Interviewer: The target is Protein SirB1 N-terminal domain-containing protein.

Target sequence: MRHPRLPPPYPPPPERSAELRRRFGEEARSERPDLSALCLLIGAEADGSLDEAGIDAAQVELDGLAGRLPFRPGGPRAWAEAVCGLLGERLGFHGTPADYQRLESSLLHEVLRRRRGLPILLSVVWLEAARRAGAPVYGVALPGHFVVGFGPERDQVLVDPFDGGRVLAGTDAELLVAGATGAPLEPSMLVPAEPLEVVQRILNNIRAWAAARPERSDVALRAVELSLLLPSHPARLRYERGQLLVQRGEFVAGAAELDAYAHLIEVVDEPAALRVRQQAETARAMLN

Starting minibinder: MKEEILKAIKDQDFKRLKKLLREAGAEDDEKALRILKNMIRKLGEKDYERNAEDLLEIIESRR

Co-folded model of the target and the binder:
């Protein structure tokens, strides 16, 4: 059942949400997690109008984009230029600062429809179209920005889907990192991102979006709960979930989650565990 | 022994892990404490086996 005061998009009914979550956890644990499938499941969990036909249509659209790319255009630069030509130039996929204000910028089906998104979601479109066409493509998780790479590390070509797929010149990645961190570019920042790392960052972006919007604690809670379904996640997410549940008036469930987190951390930080238990006791007292 | 450690990791029962370390005289082992802290920072199913092996090695080194 949808919450009647929540702004759109509205989440699916509880039975469908439970099925979507089961599928999300199952896919995340597969031998080769399917990035687009995970992203579409995040979308369906946030947007109840995204049914199975819509999920299938999004997958078909990604296949169609791949089918429009040239067969073996050449080396990594030729691939980067071919993908940019199709997605950036012809189809207009890109982002703007305004796109950070929209939850839809983190939902793959909406990014496909709007041709706008956050850097990491646009990168998923680049990745999936290029990968399905046989390109040597991967994600690159720079501090504060997500981009796409082509080719082996010694012949790496980086493009920025947020800027329409523009090829990054020699110092562009250094400038991006310096702007975000104040530090130099490290080679470890240029390694291919794993699919689950991409999914974690998408969910982190949704949590950040919701953190600025107290009336959307439902979105924050959903993103935390999806993150907890990943086979690797910070234990601190249980604390965040507990706090969100208390904030939303679910005092019994929130207190239980806070107690569970306190139990986890007490072996390494007894003072913090005691403070968390005190929060759980306060939450339980709210029922009176 | 390894199976006990692995079960405790899977159950997120870090009190049981600390008890097993204490029984082996390794409760204050700096490497063991670092492994516990790292597991809490990032709970990872892929890492369960490796973490169990590392803790077992520490326990057996005290034997």

All structures and binding outcomes here are computed predictions, with no affinity measurements behind them.

What happens when the binder's Phe14, which sits in helix 2 against the target's Leu264 and Val267, becomes Leu?

Designer: Phe14 to Leu is predicted to bind more weakly than the start, so Phe stays. The variant has no reliable pose, but a smaller side chain may cover this hydrophobic patch less well.

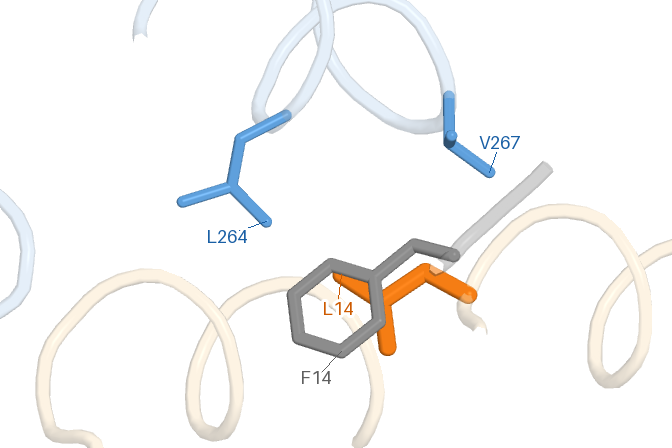
Phe14 to Leu, with the old side chain gray, the new one orange, and target residues Leu264 and Val267 blue. Each close-up shows one of several predicted models, with close polar atoms joined by dashes; the text counts only contacts that most of the models share.

Interviewer: How about Phe14 to Asp together with Lys37 to Leu? That lysine, in helix 3, rests against the target's Val268.

Designer: Predicted binding is reduced, and the start remains the best design so far. The binder's placement is uncertain. A carboxylate probably suits the hydrophobic patch poorly, though the effects of the two mutations can't be separated.

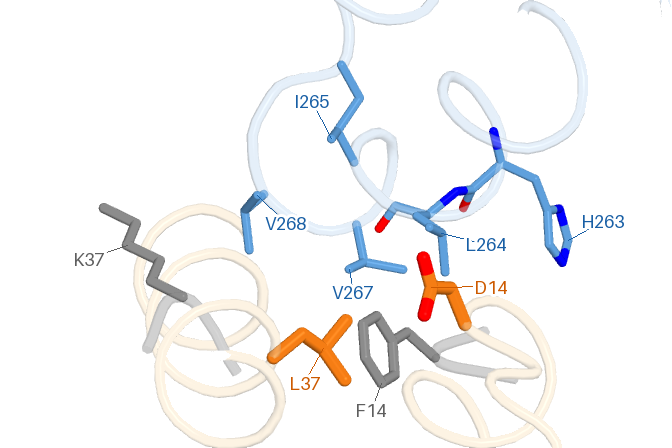
Phe14 to Asp and Lys37 to Leu, laid onto the earlier pose near target residues Leu264, Val267 and Val268.

Interviewer: Arg41, in binder helix 3, only grazes the target's Pro234 and Ala235. What does Arg41 to Asp do?

Designer: It is predicted to bind much more tightly and is carried forward. Asp41 just brushes the target's His233 and Pro234. Binder Leu36 now meets target Val268, while binder Glu45 trades its contacts with target Arg29 and Pro231 for a hydrogen bond to Ser232. A negative charge plausibly sits better than a positive one near the target's Arg236.

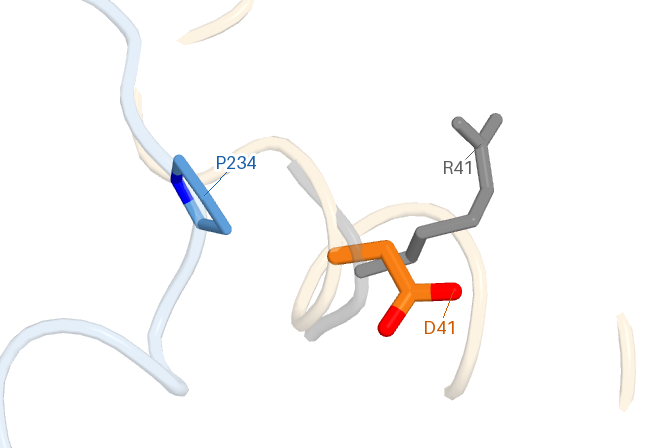
Arg41 to Asp beside target Pro234.

Interviewer: In the same helix, Ile40 lies against the target's Ile265 and Val268 and shares a backbone hydrogen bond with Ala235. Suppose Ile40 to His comes with Leu36 to Gly, which also changes a partner of Val268?

Designer: The predicted effect is strongly negative, and neither is kept. No dependable pose emerges. Both mutations remove aliphatic surface, and glycine may also loosen the helix, so either could be responsible.

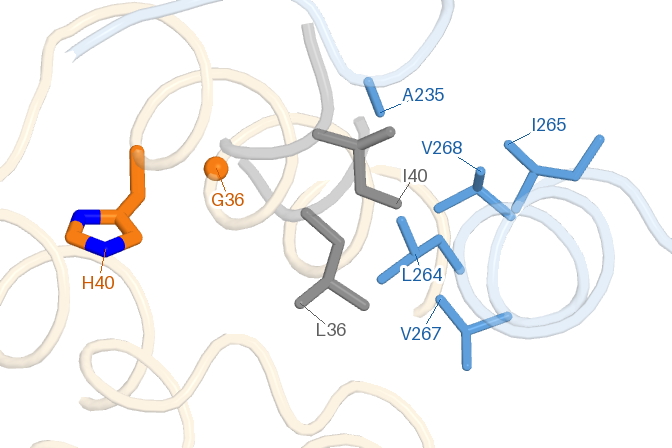
Ile40 to His and Leu36 to Gly, laid onto the earlier pose near target Ala235, Ile265 and Val268.

Interviewer: Lys18, in binder helix 2, lies along the target's Val267 and hydrogen-bonds to its backbone. What about Lys18 to Leu?

Designer: Predicted binding is far weaker than for the best design so far, so Lys stays. Leucine's side chain cannot make that hydrogen bond, but without a trustworthy pose the cause of the drop is unclear.

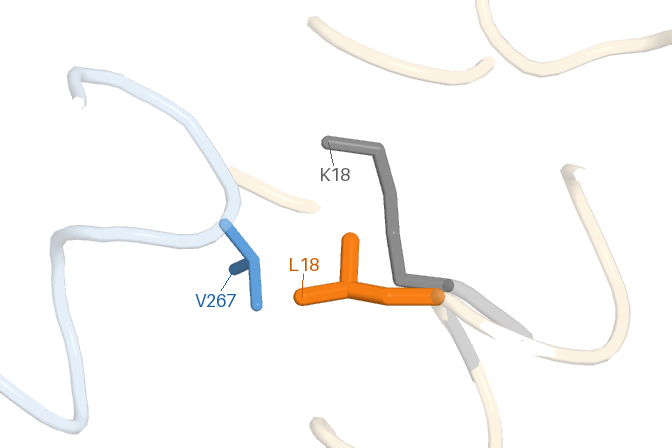
Lys18 to Leu, laid onto the earlier pose beside target Val267.

Interviewer: And Leu36 to Asp on its own, where the binder meets the target's Val268?

Designer: That variant is predicted to bind much more weakly and is dropped. Its position on the target is unresolved. The likely problem is a charge facing a nonpolar valine, and a need for hydrophobic bulk here would also fit the glycine variant.

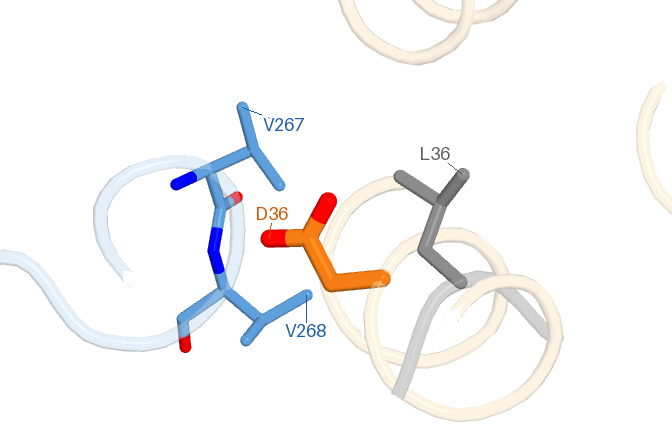
Leu36 to Asp, laid onto the earlier pose near target Val267 and Val268.

Interviewer: What if helix 2 takes both Phe14 to Ile and Lys18 to His, facing the target's Leu264 and Val267?

Designer: Predicted binding is reduced, so both original residues remain. Ile14 reaches Leu264 but not Val267, and His18 touches Val267 without the hydrogen bond. Binder Glu45 also loses its bond to target Ser232. Poorer coverage of the patch would fit every replacement of Phe14, though this pair doesn't isolate it.

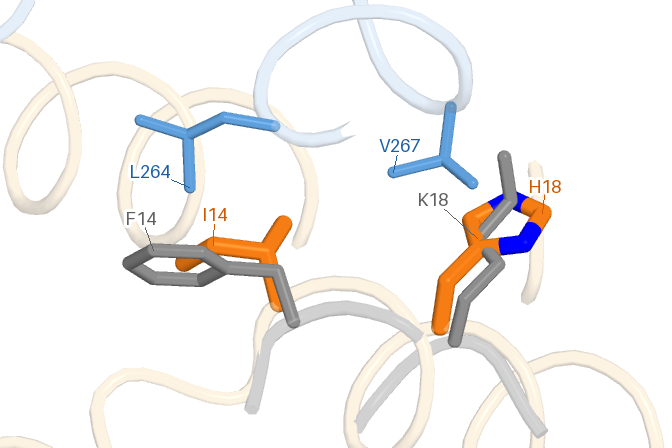
Phe14 to Ile and Lys18 to His with target Leu264 and Val267.

Interviewer: Leu43, in the loop after binder helix 3, contacts the target's Ala235 and bonds backbone to backbone with His233. How does Leu43 to Gly fare?

Designer: Predicted binding is improved, and Gly43 joins Asp41. The backbone bond survives and the pose shifts. Binder Gln12 gains contact with target Ala235 and a hydrogen bond to the His233 backbone, while binder Phe14 moves from target Val267 to Val268. The binder's Lys15 leaves target His263, and its Ile40 leaves Val268. Glycine's small size and flexibility may let the binder settle differently.

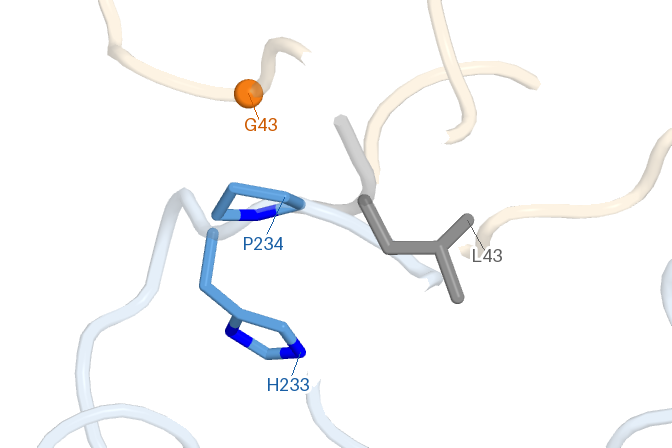
Leu43 to Gly near target His233 and Pro234, with the old binder laid onto the new pose.

Interviewer: Its loop neighbour Lys42 hardly reaches the target's Pro234. What comes of Lys42 to Arg?

Designer: Predicted binding is essentially unchanged, and the best design so far keeps Lys. Arginine makes the same glancing contact, as one might expect from swapping similar charges at the interface's edge.

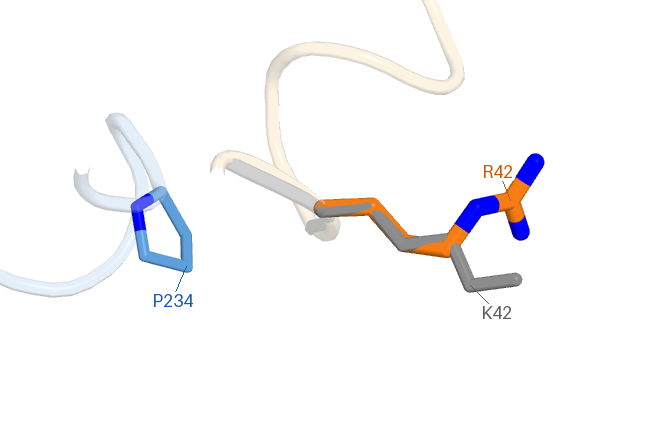
Lys42 to Arg beside target Pro234.

Interviewer: Now take Lys42 to Arg with Tyr48 to Asp. Tyr48, in binder helix 4, leans on the target's Ser232 and hydrogen-bonds to the His233 backbone.

Designer: This variant is predicted to bind more tightly, and both mutations are carried forward. Binder Asp48 and Lys10 each hydrogen-bond to target Ser232, and the binder's Gly43 backbone switches from target His233 to Gln200. Arg42 still only skims Pro234. Since it made no clear difference alone, Asp48 probably supplies the gain, perhaps because a short polar group fits better beside the serine.

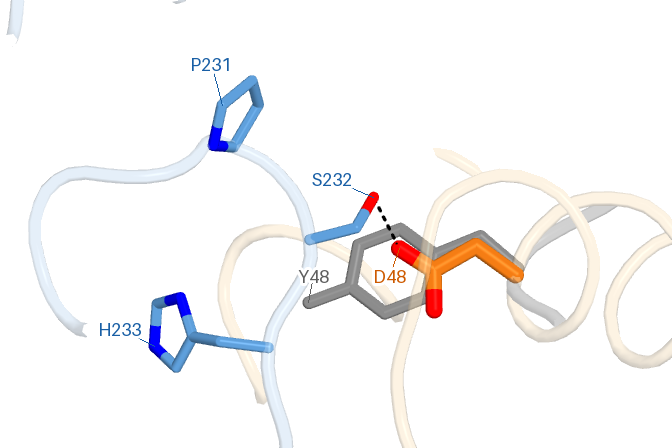
Tyr48 to Asp with target Pro231, Ser232 and His233.

Interviewer: What about Arg42 to Leu plus Gly44 to Tyr? Both are binder loop residues with faint contacts, Arg42 to target Pro234 and Gly44 to Gln200, Ser232 and His233.

Designer: The predicted effect is large and negative, so the pair is discarded. Leu42 stays marginal, while Tyr44 presses against target Gln200. The hydrogen bonds from binder Gly43 to Gln200 and binder Lys10 to Ser232 disappear. The ring may crowd the loop, although losing the arginine could contribute.

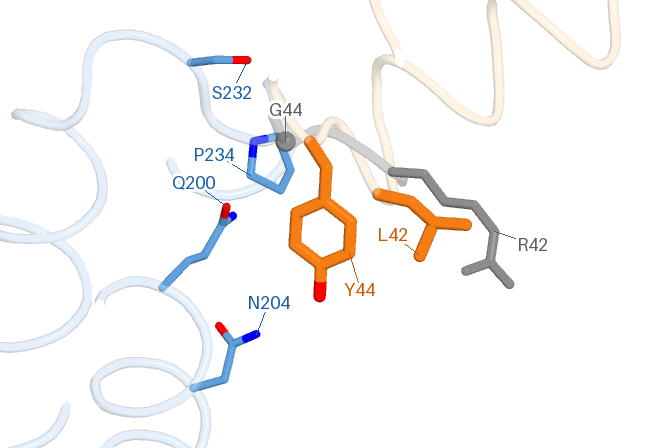
Gly44 to Tyr and Arg42 to Leu with target Gln200, Asn204, Ser232 and Pro234.

Interviewer: Lys10, in binder helix 1, bonds to target Ser232, and Glu45, in helix 4, lightly touches target Leu196 and Ser232. What follows from Lys10 to Gly with Glu45 to Asp?

Designer: Predicted binding is greatly reduced, and neither is adopted. The complex is too uncertain for reading contacts. Glycine removes the bonding side chain and might destabilize its helix, but the shorter acid can't be ruled out.

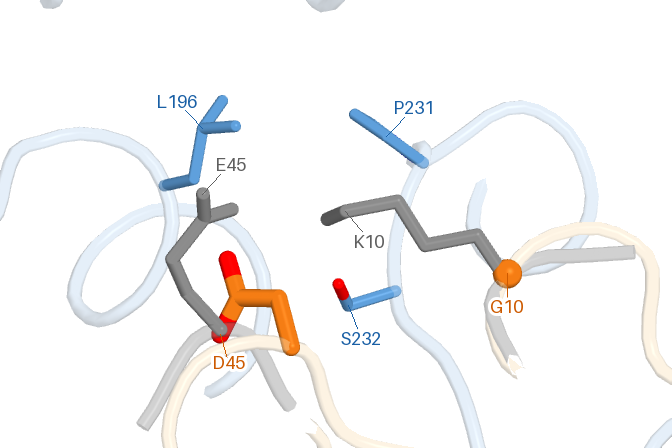
Glu45 to Asp and Lys10 to Gly, laid onto the earlier pose near target Leu196, Pro231 and Ser232.

Interviewer: Binder Lys18 still touches target Val267 and bonds to its backbone. How does Lys18 to Val compare?

Designer: It is predicted to bind about as well as the best design so far, which retains Lys. Val18 keeps the Val267 contact without the hydrogen bond, so that bond looks dispensable here. Leucine was tried in an earlier design, and the contacts don't explain why it fared so differently.

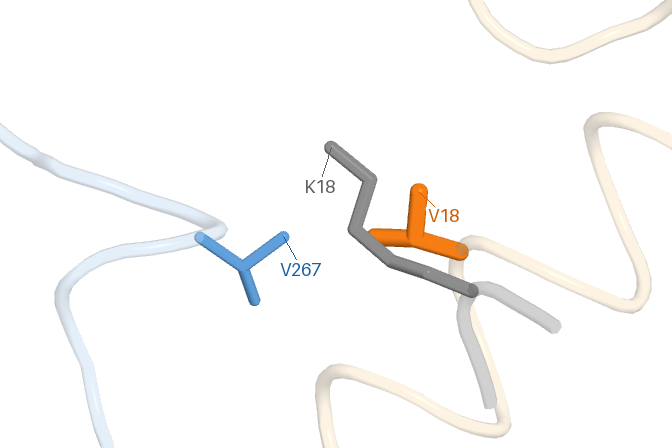
Lys18 to Val beside target Val267.

Interviewer: Binder Ile40 now sits against the target's Arg236 and Ile265, with backbone bonds to Ala235 and Arg236. What of Ile40 to Val, combined with Gly44 to Ala in the loop that skirts target Ser232?

Designer: Predicted binding is much weaker, so both are left behind. Val40 keeps the backbone bonds and touches target Tyr261, Ile265 and Val268, while Ala44 grazes Ser232. The binder's Glu45 backbone gains a bond to Ser232, but its Lys10, Gly43 and Asp48 lose their hydrogen bonds. As with tyrosine, a side chain at position 44 may disturb the loop, though neither variant isolates that.

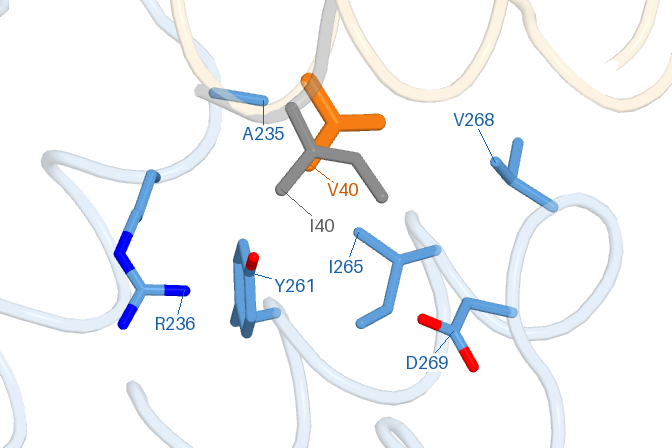
Ile40 to Val among target Ala235, Arg236, Tyr261, Ile265 and Val268.

Interviewer: Met39, in binder helix 3, has only a passing contact with target Pro234 and Ala235. And Met39 to Phe?

Designer: The predicted effect is negative, and Met stays. Phe39 gains a backbone bond to Ala235, while binder Lys10 loses its bond to target Ser232. The ring finds no packing partner on the target, so its bulk may simply perturb the fit.

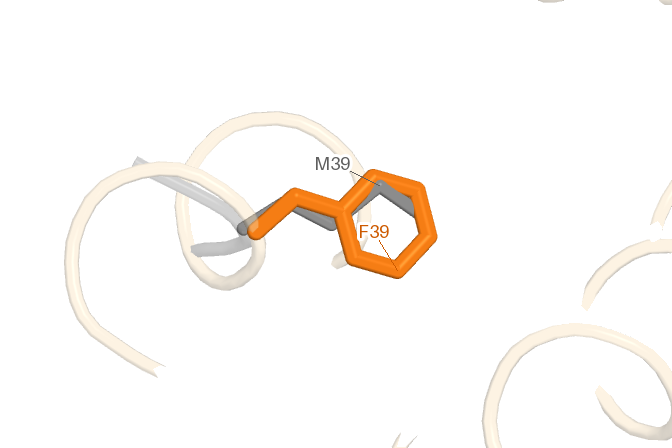
Met39 to Phe, with no target residue close enough to be drawn.

Interviewer: What does Ile40 to Glu do where the binder meets target Arg236 and Ile265?

Designer: It is predicted to bind far more weakly and isn't kept. The binder takes a different pose, with Glu40 against target Val267 and near the like charge of Glu266. The original site probably needs a nonpolar side chain, despite the neighbouring arginine.

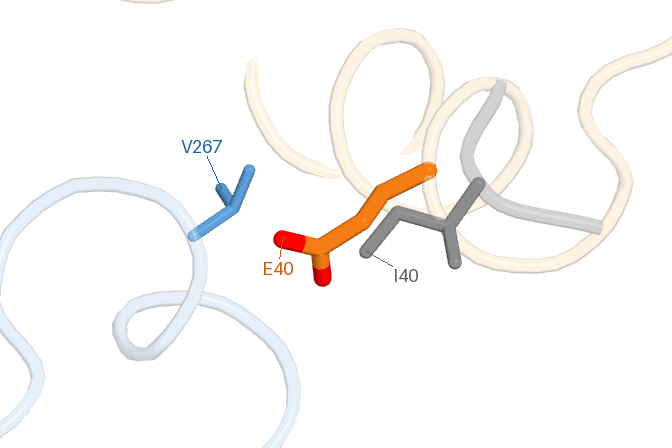
Ile40 to Glu near target Val267, with the old binder laid onto the new pose.

Interviewer: And Ile40 to Ala, starting from those same Arg236 and Ile265 contacts?

Designer: Predicted binding is weaker, so Ile remains. Ala40 preserves the backbone bonds but loses the side-chain packing. Binder Phe14 also parts from target Ala235, and binder Lys37 from Val268. A methyl group seems too small to fill the site.

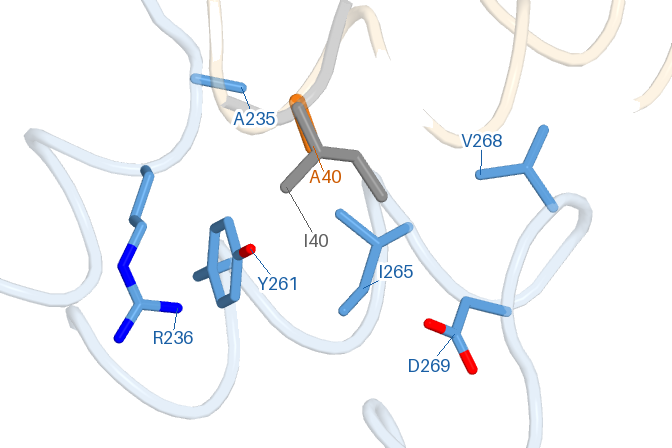
Ile40 to Ala among target Ala235, Arg236, Tyr261, Ile265 and Val268.

Interviewer: Which design comes out best overall?

Designer: The one combining Arg41 to Asp, Lys42 to Arg, Leu43 to Gly and Tyr48 to Asp. It is predicted to bind much more tightly than the start, with a confidently modelled interface.

Its sequence: MKEEILKAIKDQDFKRLKKLLREAGAEDDEKALRILKNMIDRGGEKDDERNAEDLLEIIESRR

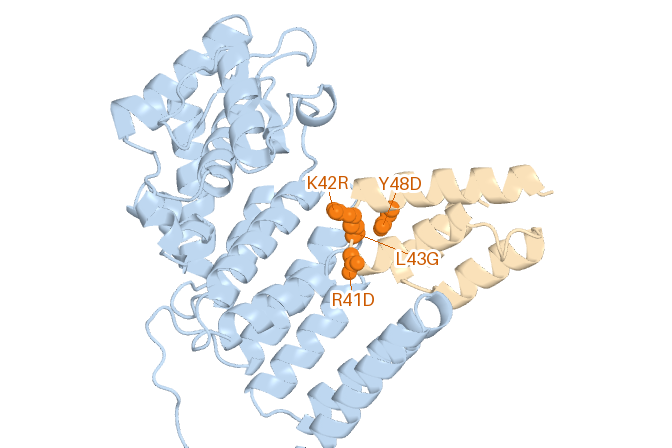
The whole final complex, with the target pale blue, the binder pale orange, and side chains that differ from the start as orange spheres.

Interviewer: So what does this target want from a binder?

Designer: The predictions favor hydrophobic cover for the target helix bearing Leu264, Ile265, Val267 and Val268. On the binder, that means an aromatic Phe14 and aliphatic Leu36 and Ile40, flanked by Lys15, Lys37 and either Lys or Val at position 18.

They also favor polar partners around that patch. In the best model, binder Asp41 and Lys46 form salt bridges with target Arg236 and Glu197, respectively. Binder Lys10 and Asp48 hydrogen-bond to target Ser232, and binder Gln12 to the His233 backbone. The binder's own backbone engages target Ala235 and Arg236 at Ile40, and Gln200 at Gly43.

They disfavor acids or smaller side chains at binder positions 14, 36 and 40, as well as Leu18, Phe39 and Arg41. Glycine is preferred to leucine at position 43 and looks safest at 44, although the evidence there comes only from paired mutations.